# Side-chain changes in a minibinder against a DUF982 domain-containing protein

The binder covered a mostly helical surface of a DUF982 domain-containing protein from unclassified Aureimonas, comprising two helical stretches and the loop between them. Nothing was measured in the laboratory: all structures and outcomes were computed predictions.

Target sequence: MPLHQFEEPLVIYTSLGFTREIGTVLQAIDVLLNWPSRRHVADYYAALDACGSALRGEASVAGAREAFRLFAEHTGILALEHFRTGAALAEGRPGDRA

Starting binder (94 residues): SKKSYEEAEKEEKKEHREGIKKWAIKNFPIKIGKKEITEKEFEKLLKKYIKEYDKLLKESKSEEEAEKKLREYLKKQGLALIMILVFVAMIKLQ

Modelled complex:
Amino acid sequence: MPLHQFEEPLVIYTSLGFTREIGTVLQAIDVLLNWPSRRHVADYYAALDACGSALRGEASVAGAREAFRLFAEHTGILALEHFRTGAALAEGRPGDRA
Amino acid sequence: SKKSYEEAEKEEKKEHREGIKKWAIKNFPIKIGKKEITEKEFEKLLKKYIKEYDKLLKESKSEEEAEKKLREYLKKQGLALIMILVFVAMIKLQ
């Protein structure tokens, strides 16, 4: 098993209705490092710190996943469980397309 | 004004770059291969890698192609993947 792999991947919305699967701590860090600074809320820093600690082996991967999930949920990019592929966004994710 | 707006954007990018750097230094030894480097050496390398990216932009058909080449260049320099992610993010904020 690859090191720092999530037990279950998270799916986030990217742009124009596409999705991205985030299955590792490094993938979560990639999203966070490229997140606009205007949207750097407390959840952002908590997720970055949790991911950094997990990558160093000083905290759990599950904890990093949860911190990133909360970040994604609170910023409005977390896709619901039944949207496992990008195609699901095209079929009517309400409100998020505005 | 347009000039005031542009200065605010520059300051925001500068703060973003500093935040990424501070986070990286706080959480990881700054390494190339197995060699740990100082913050001064990190800054010198950042300037070097910015110059390399500028060169790749001129030689490439798109920013996407230049970024892909930059990532491969950084890998050959011996950077761990986390440090590649850090440098790429910081370079794109220049």

Each mutant was built on and compared with the current lead, initially the starting binder. All changes were to the binder.

## His16→Lys and Leu85→Val

In helix 1, His16 grazed target Leu33 and Trp35; in helix 4, Leu85 rested on target Asp30. The mutant complex was predicted to form less readily. Lys16 hydrogen-bonded to the target backbone at Asn34 and Trp35, Val85 touched target Leu26 and Asp30, and binder Arg71 paired with that aspartate. These gains may not have offset shortening residue 85.

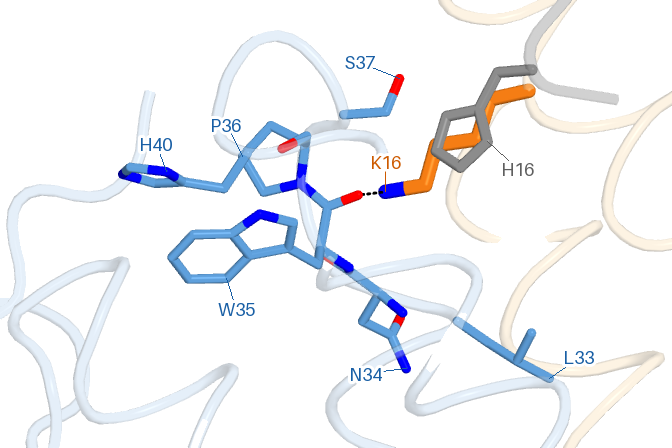
His16→Lys near target Leu33, Asn34 and Trp35, with the old side chain gray, the new one orange and target residues blue. Only one of the repeated predictions is pictured each time, with dashes for its possible hydrogen bonds; the description keeps to bonds found in a majority of the models.

## Ile30→Asp and Ile50→Val

Neither Ile30, in a loop, nor Ile50, in helix 2, held a steady target contact. This variant was a stronger predicted binder and became the current lead. The new residues also lacked steady contacts, leaving the gain unexplained.

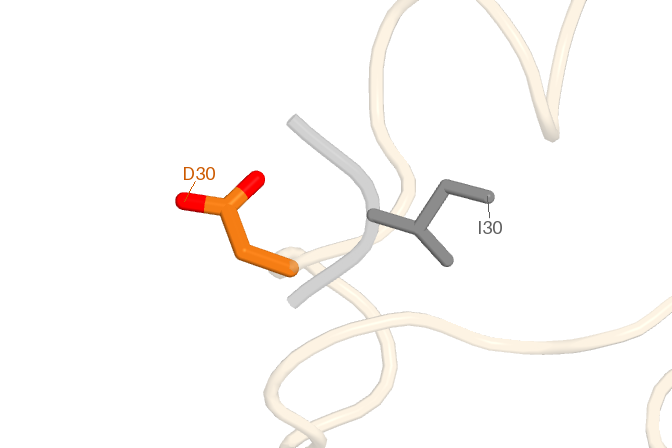
Ile30→Asp, with no target residue near enough to draw.

## Ile20→Glu and Lys92→Leu

Ile20 (helix 1) lay against target Leu33, and Lys92 (helix 4) brushed target Asn34. Introducing both changes sharply decreased predicted affinity. Glu20 still met Leu33 and hydrogen-bonded to target Tyr44, while Leu92 made no lasting contact. Placing a carboxylate against leucine plausibly cost more than the bond returned.

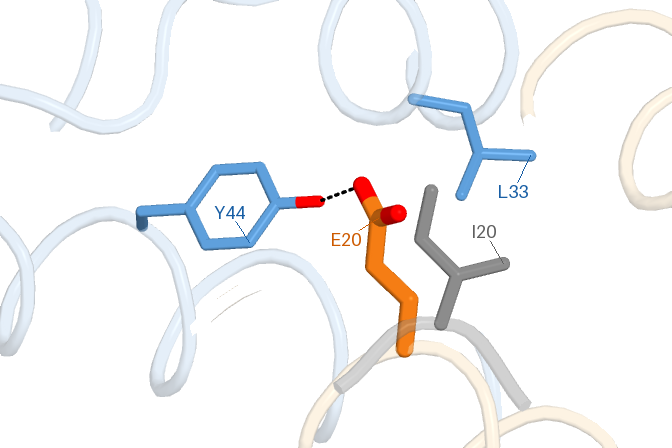
Ile20→Glu beside target Leu33 and Tyr44.

## Phe28→Trp and Ala89→His

Loop residue Phe28 covered target Gly52, Leu55 and Arg56, and Ala89 (helix 4) touched target Leu33. The mutant ranked far below the current lead in predicted binding. Trp28 disengaged, while His89 added a hydrogen bond to the Leu33 backbone. Either lost loop packing or crowding at position 89 could have been responsible.

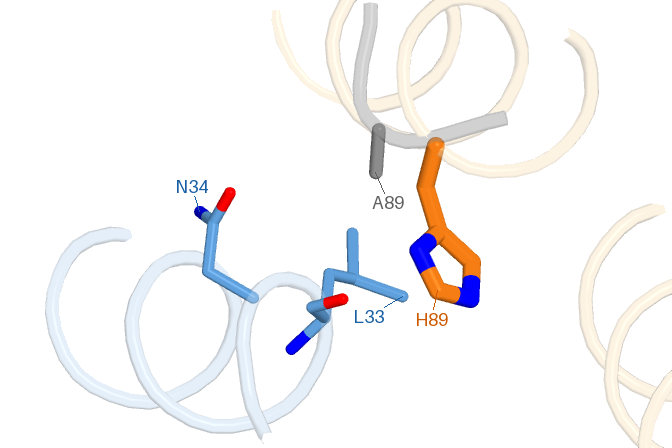
Ala89→His beside target Leu33 and Asn34.

## Glu9→Gly and Ala89→Trp

Glu9 (helix 1) had no stable target partner, whereas Ala89 met target Leu33. With these changes, computed affinity fell steeply. Trp89 hydrogen-bonded to the Leu33 backbone, but binder Leu85 left target Asp30. The bulky indole may have displaced helix 4, and glycine may have loosened helix 1.

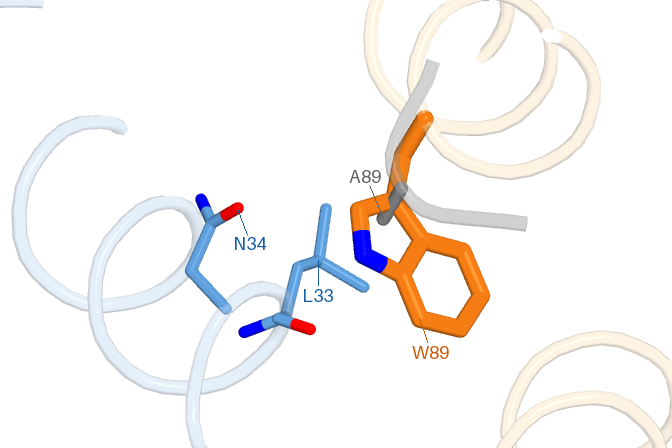
Ala89→Trp beside target Leu33 and Asn34.

## Ala80→Ser and Leu85→Ala

Loop residue Ala80 made no consistent target contact, and Leu85 leaned on target Asp30. The pair amounted to a large loss for predicted binding. Ser80 remained unengaged, and Ala85 only skimmed target Asp30 and Leu33, suggesting that a methyl group was too short here.

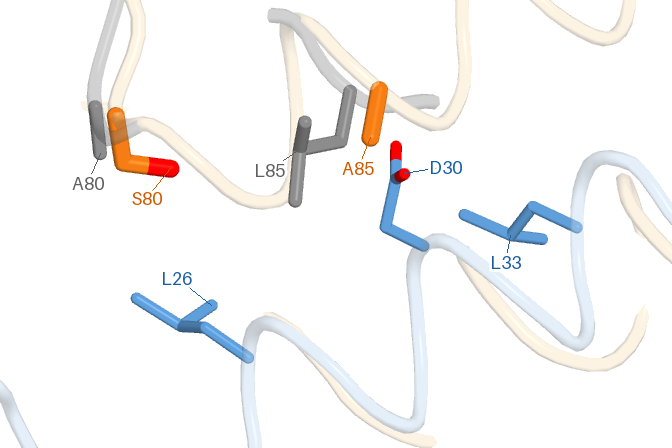
Leu85→Ala and Ala80→Ser, with target Leu26, Asp30 and Leu33.

## Ile20→Phe and Ala89→Thr

Ile20 and Ala89 both contacted target Leu33. After these changes, the complex was predicted to form far less readily. The binder could not be placed reliably, so crowding around Leu33 remained a conjecture.

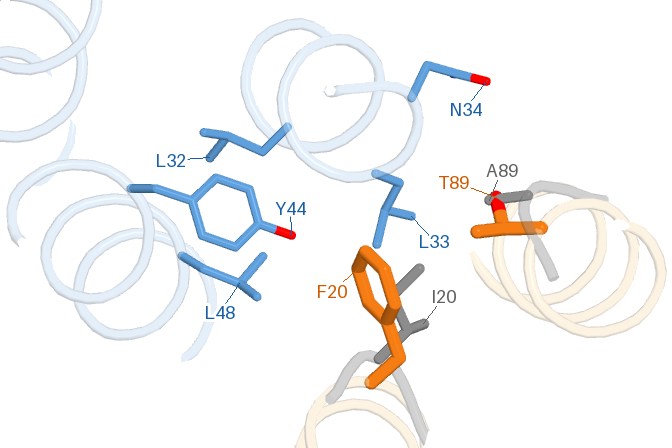
Ile20→Phe and Ala89→Thr, with target Leu33, Tyr44 and Leu48.

## Trp23→Leu and Leu93→Ser

Trp23 (helix 1) spanned target Ile29, Leu48 and Gly52 and hydrogen-bonded to the Leu48 backbone; Leu93 (helix 4) had no steady partner. This variant was a much weaker predicted binder than the current lead. Leu23 retained only the Leu48 packing, and Ser93 stayed unengaged. A new salt bridge from binder Lys26 to target Asp49 apparently could not replace the indole's breadth and hydrogen bond.

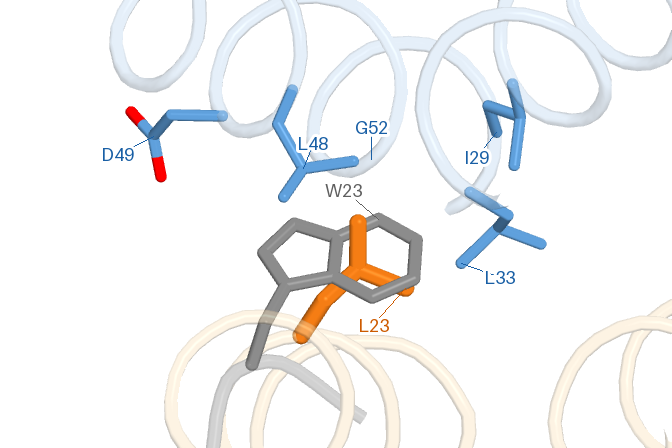
Trp23→Leu among target Ile29, Leu48 and Gly52.

## Glu12→His and Asn27→Asp

In helix 1, Glu12 lightly touched target Ser37, Arg38 and Arg39, while Asn27 lay on target Gly52 and Arg56, hydrogen-bonding to the latter. Introducing the changes decreased modelled affinity. His12 settled against Arg38, but Asp27 lost the asparagine's contacts and sat near target Asp49, which probably repelled it.

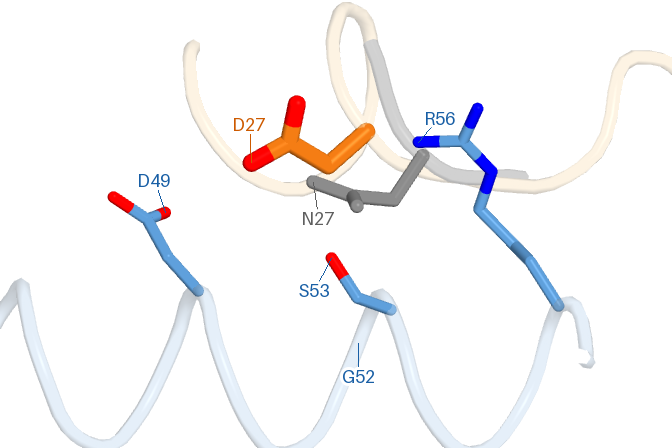
Asn27→Asp near target Asp49, Gly52 and Arg56.

## Ile82→Leu and Leu93→Phe

Ile82 (helix 4) contacted target Leu26, Ile29 and Leu55, whereas Leu93 held no regular contact. The mutant was predicted to rank below the current lead as a binder. Leu82 lost Leu55, and Phe93 reached target Pro36. Isoleucine's branching may have fitted the hydrophobic patch better.

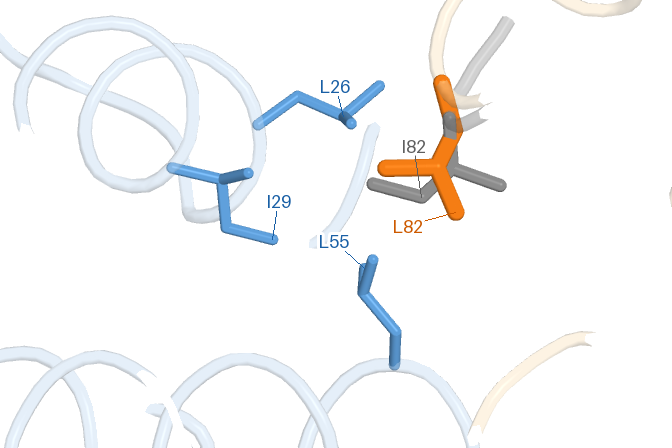
Ile82→Leu among target Leu26, Ile29 and Leu55.

## Ile20→Phe and Ile82→Leu

Ile20 abutted target Leu33, and Ile82 met target Leu26, Ile29 and Leu55. With both replaced, predicted affinity fell sharply. Leu82 kept all these partners and Phe20 added target Tyr44, but binder Phe28 lost target Arg56. The larger ring may have shifted helix 1, although neither Phe20 mutant isolated its effect.

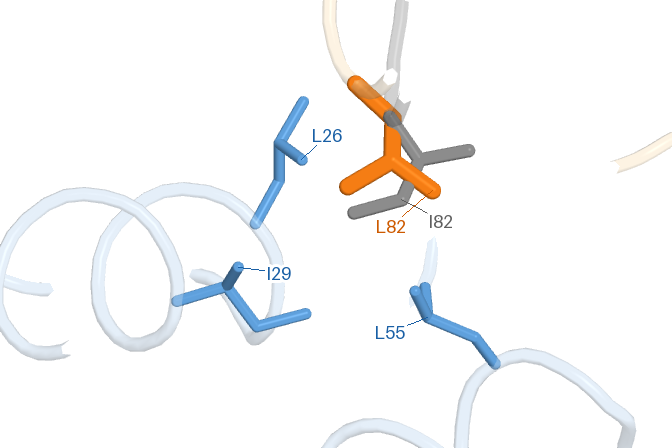
Ile82→Leu beside target Leu26, Ile29 and Leu55.

## Glu12→Asp and Ala89→Trp

Glu12 skirted target Ser37, Arg38 and Arg39, and Ala89 sat against target Leu33. The result was a large loss for computed binding. Asp12 stayed peripheral, and Trp89 again hydrogen-bonded to the Leu33 backbone. The repeated loss with a different companion change pointed to excess bulk at position 89.

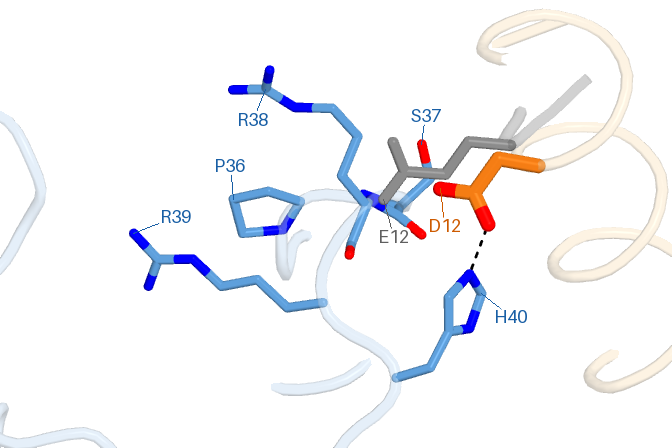
Glu12→Asp near target Ser37, Arg38 and Arg39.

## His16→Lys and Leu81→Glu

In the current lead, His16 lay against target Arg38 and hydrogen-bonded to target Tyr44; Leu81 (helix 4) scarcely reached target Leu26. The complex was predicted to form more readily, and both changes were carried forward. Lys16 hydrogen-bonded to the backbone of target Trp35, and Glu81 packed against Leu26. Lysine suits exposed loop carbonyls, and glutamate suits the start of a helix, so either could have helped. Lys16 had earlier accompanied a loss with Val85, so its own contribution remained uncertain.

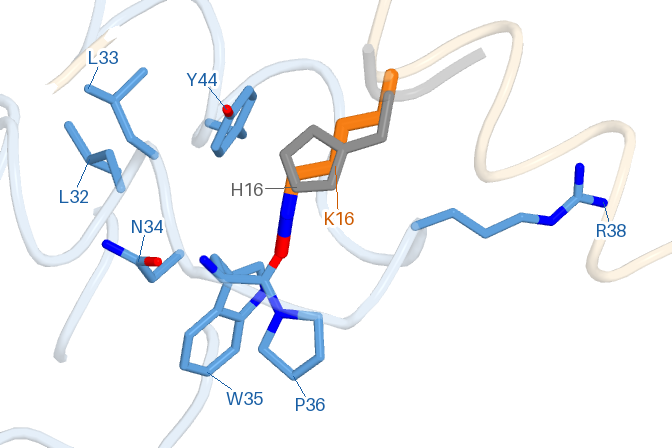
His16→Lys near target Trp35, Arg38 and Tyr44.

## Asn27→Leu and Asp30→Glu

Asn27 rested on target Gly52 and Arg56, while binder Asp30 had no persistent contact. This variant was about level with the current lead in predicted binding and was not retained. Leu27 kept both contacts, and Glu30 grazed Arg56, suggesting that position 27 did not require a polar group.

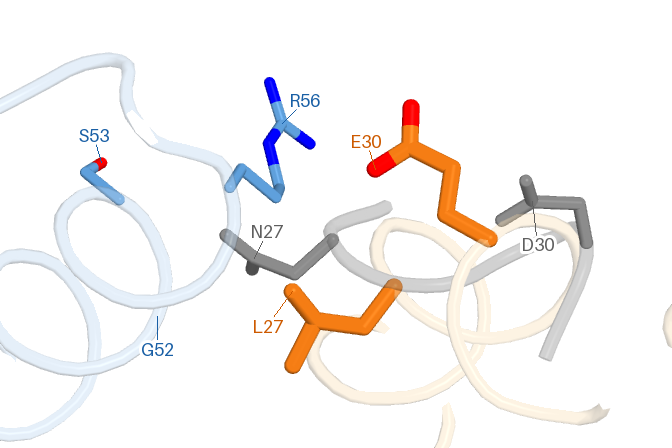
Asn27→Leu and Asp30→Glu, with target Gly52, Ser53 and Arg56.

## Phe28→Leu and Ala89→Lys

Phe28 lay across target Gly52, Leu55 and Arg56, and Ala89 touched target Leu33. Introducing the pair decreased predicted affinity. Lys89 kept Leu33, formed a salt bridge with target Asp30 and hydrogen-bonded to target Asn34, but Leu28 disengaged. The polar gains seemingly did not offset the lost aromatic packing or the added bulk.

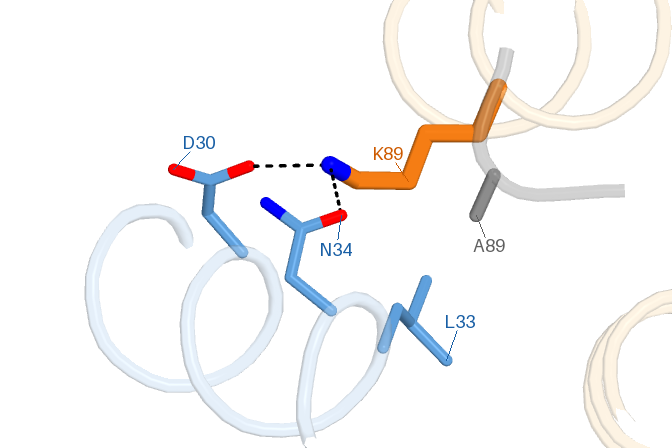
Ala89→Lys beside target Asp30, Leu33 and Asn34.

## Glu12→Trp and Trp23→Met

Glu12 contacted target Arg38, while Trp23 covered target Ile29, Leu48, Asp49 and Gly52. The mutant ranked far below the current lead in modelled binding. Trp12 spread over target Ser37, Arg38, Val41, Tyr44 and Tyr45, but Met23 kept only Leu48, without the backbone hydrogen bond. Broad contact at the edge apparently could not replace the central indole.

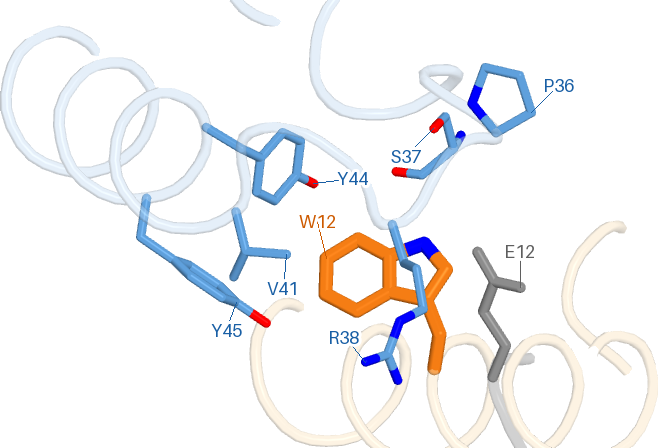
Glu12→Trp near target Ser37, Arg38, Tyr44 and Tyr45.

## Trp23→Phe and Leu85→Ile

Trp23 occupied the same site, hydrogen-bonded to the backbone of target Leu48, and Leu85 met target Asp30. These changes were a loss for predicted binding. Phe23 retained target Ile29, Leu48 and Gly52 but lost Asp49 and the bond. Ile85 added target Leu26, while binder Phe28 left target Gly52 and Arg56. The milder decline than with Leu23 or Met23 suggested that a phenyl ring partly replaced the indole, although the companion changes differed.

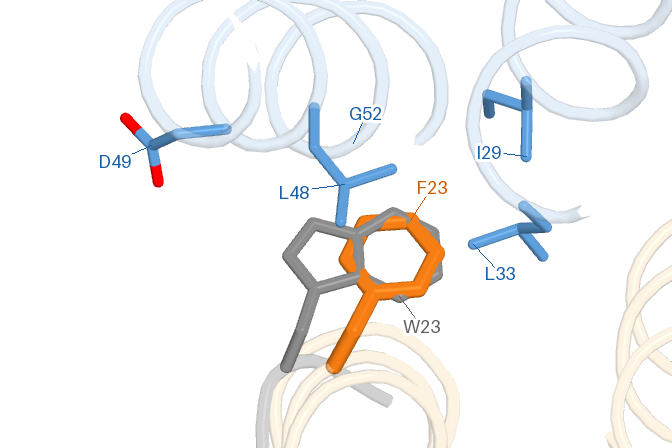
Trp23→Phe among target Ile29, Leu48, Asp49 and Gly52.

## The final design and the target's preferences

The best design carried Ile30→Asp, Ile50→Val, His16→Lys and Leu81→Glu. It was predicted to bind better than the starting binder, with a confidently modelled interface.

Final sequence: SKKSYEEAEKEEKKEKREGIKKWAIKNFPDKIGKKEITEKEFEKLLKKYVKEYDKLLKESKSEEEAEKKLREYLKKQGLAEIMILVFVAMIKLQ

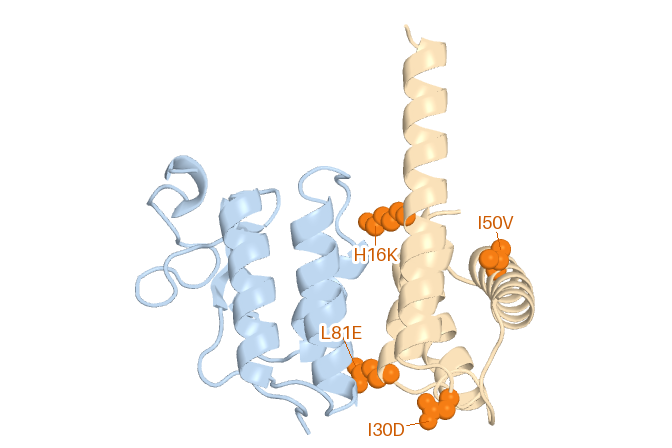
The final complex, with the target pale blue, the binder pale orange and side chains differing from the start as orange spheres.

The predictions favored a hydrophobic interface built from binder helices 1 and 4 and the loop after helix 1. Tryptophan at position 23 supplied a broad ring and a hydrogen bond to the backbone of target Leu48, and phenylalanine at 28 covered target Gly52, Leu55 and Arg56. Binder Ile20, Ile82 and Leu85 provided aliphatic packing along target Leu26 to Leu33, with a small alanine at 89. At the margins, binder Lys16 and Glu81 were favored together, as were Asp30 and Val50 away from the interface, and position 27 accepted neutral asparagine or leucine.

Because changes came in pairs, these individual preferences remained inferences. The predictions argued against acidic residues at binder positions 20 and 27, an aromatic ring at 20, shorter side chains at 85, larger ones at 89, and replacing Trp23, Phe28 or Ile82, even when new contacts appeared elsewhere.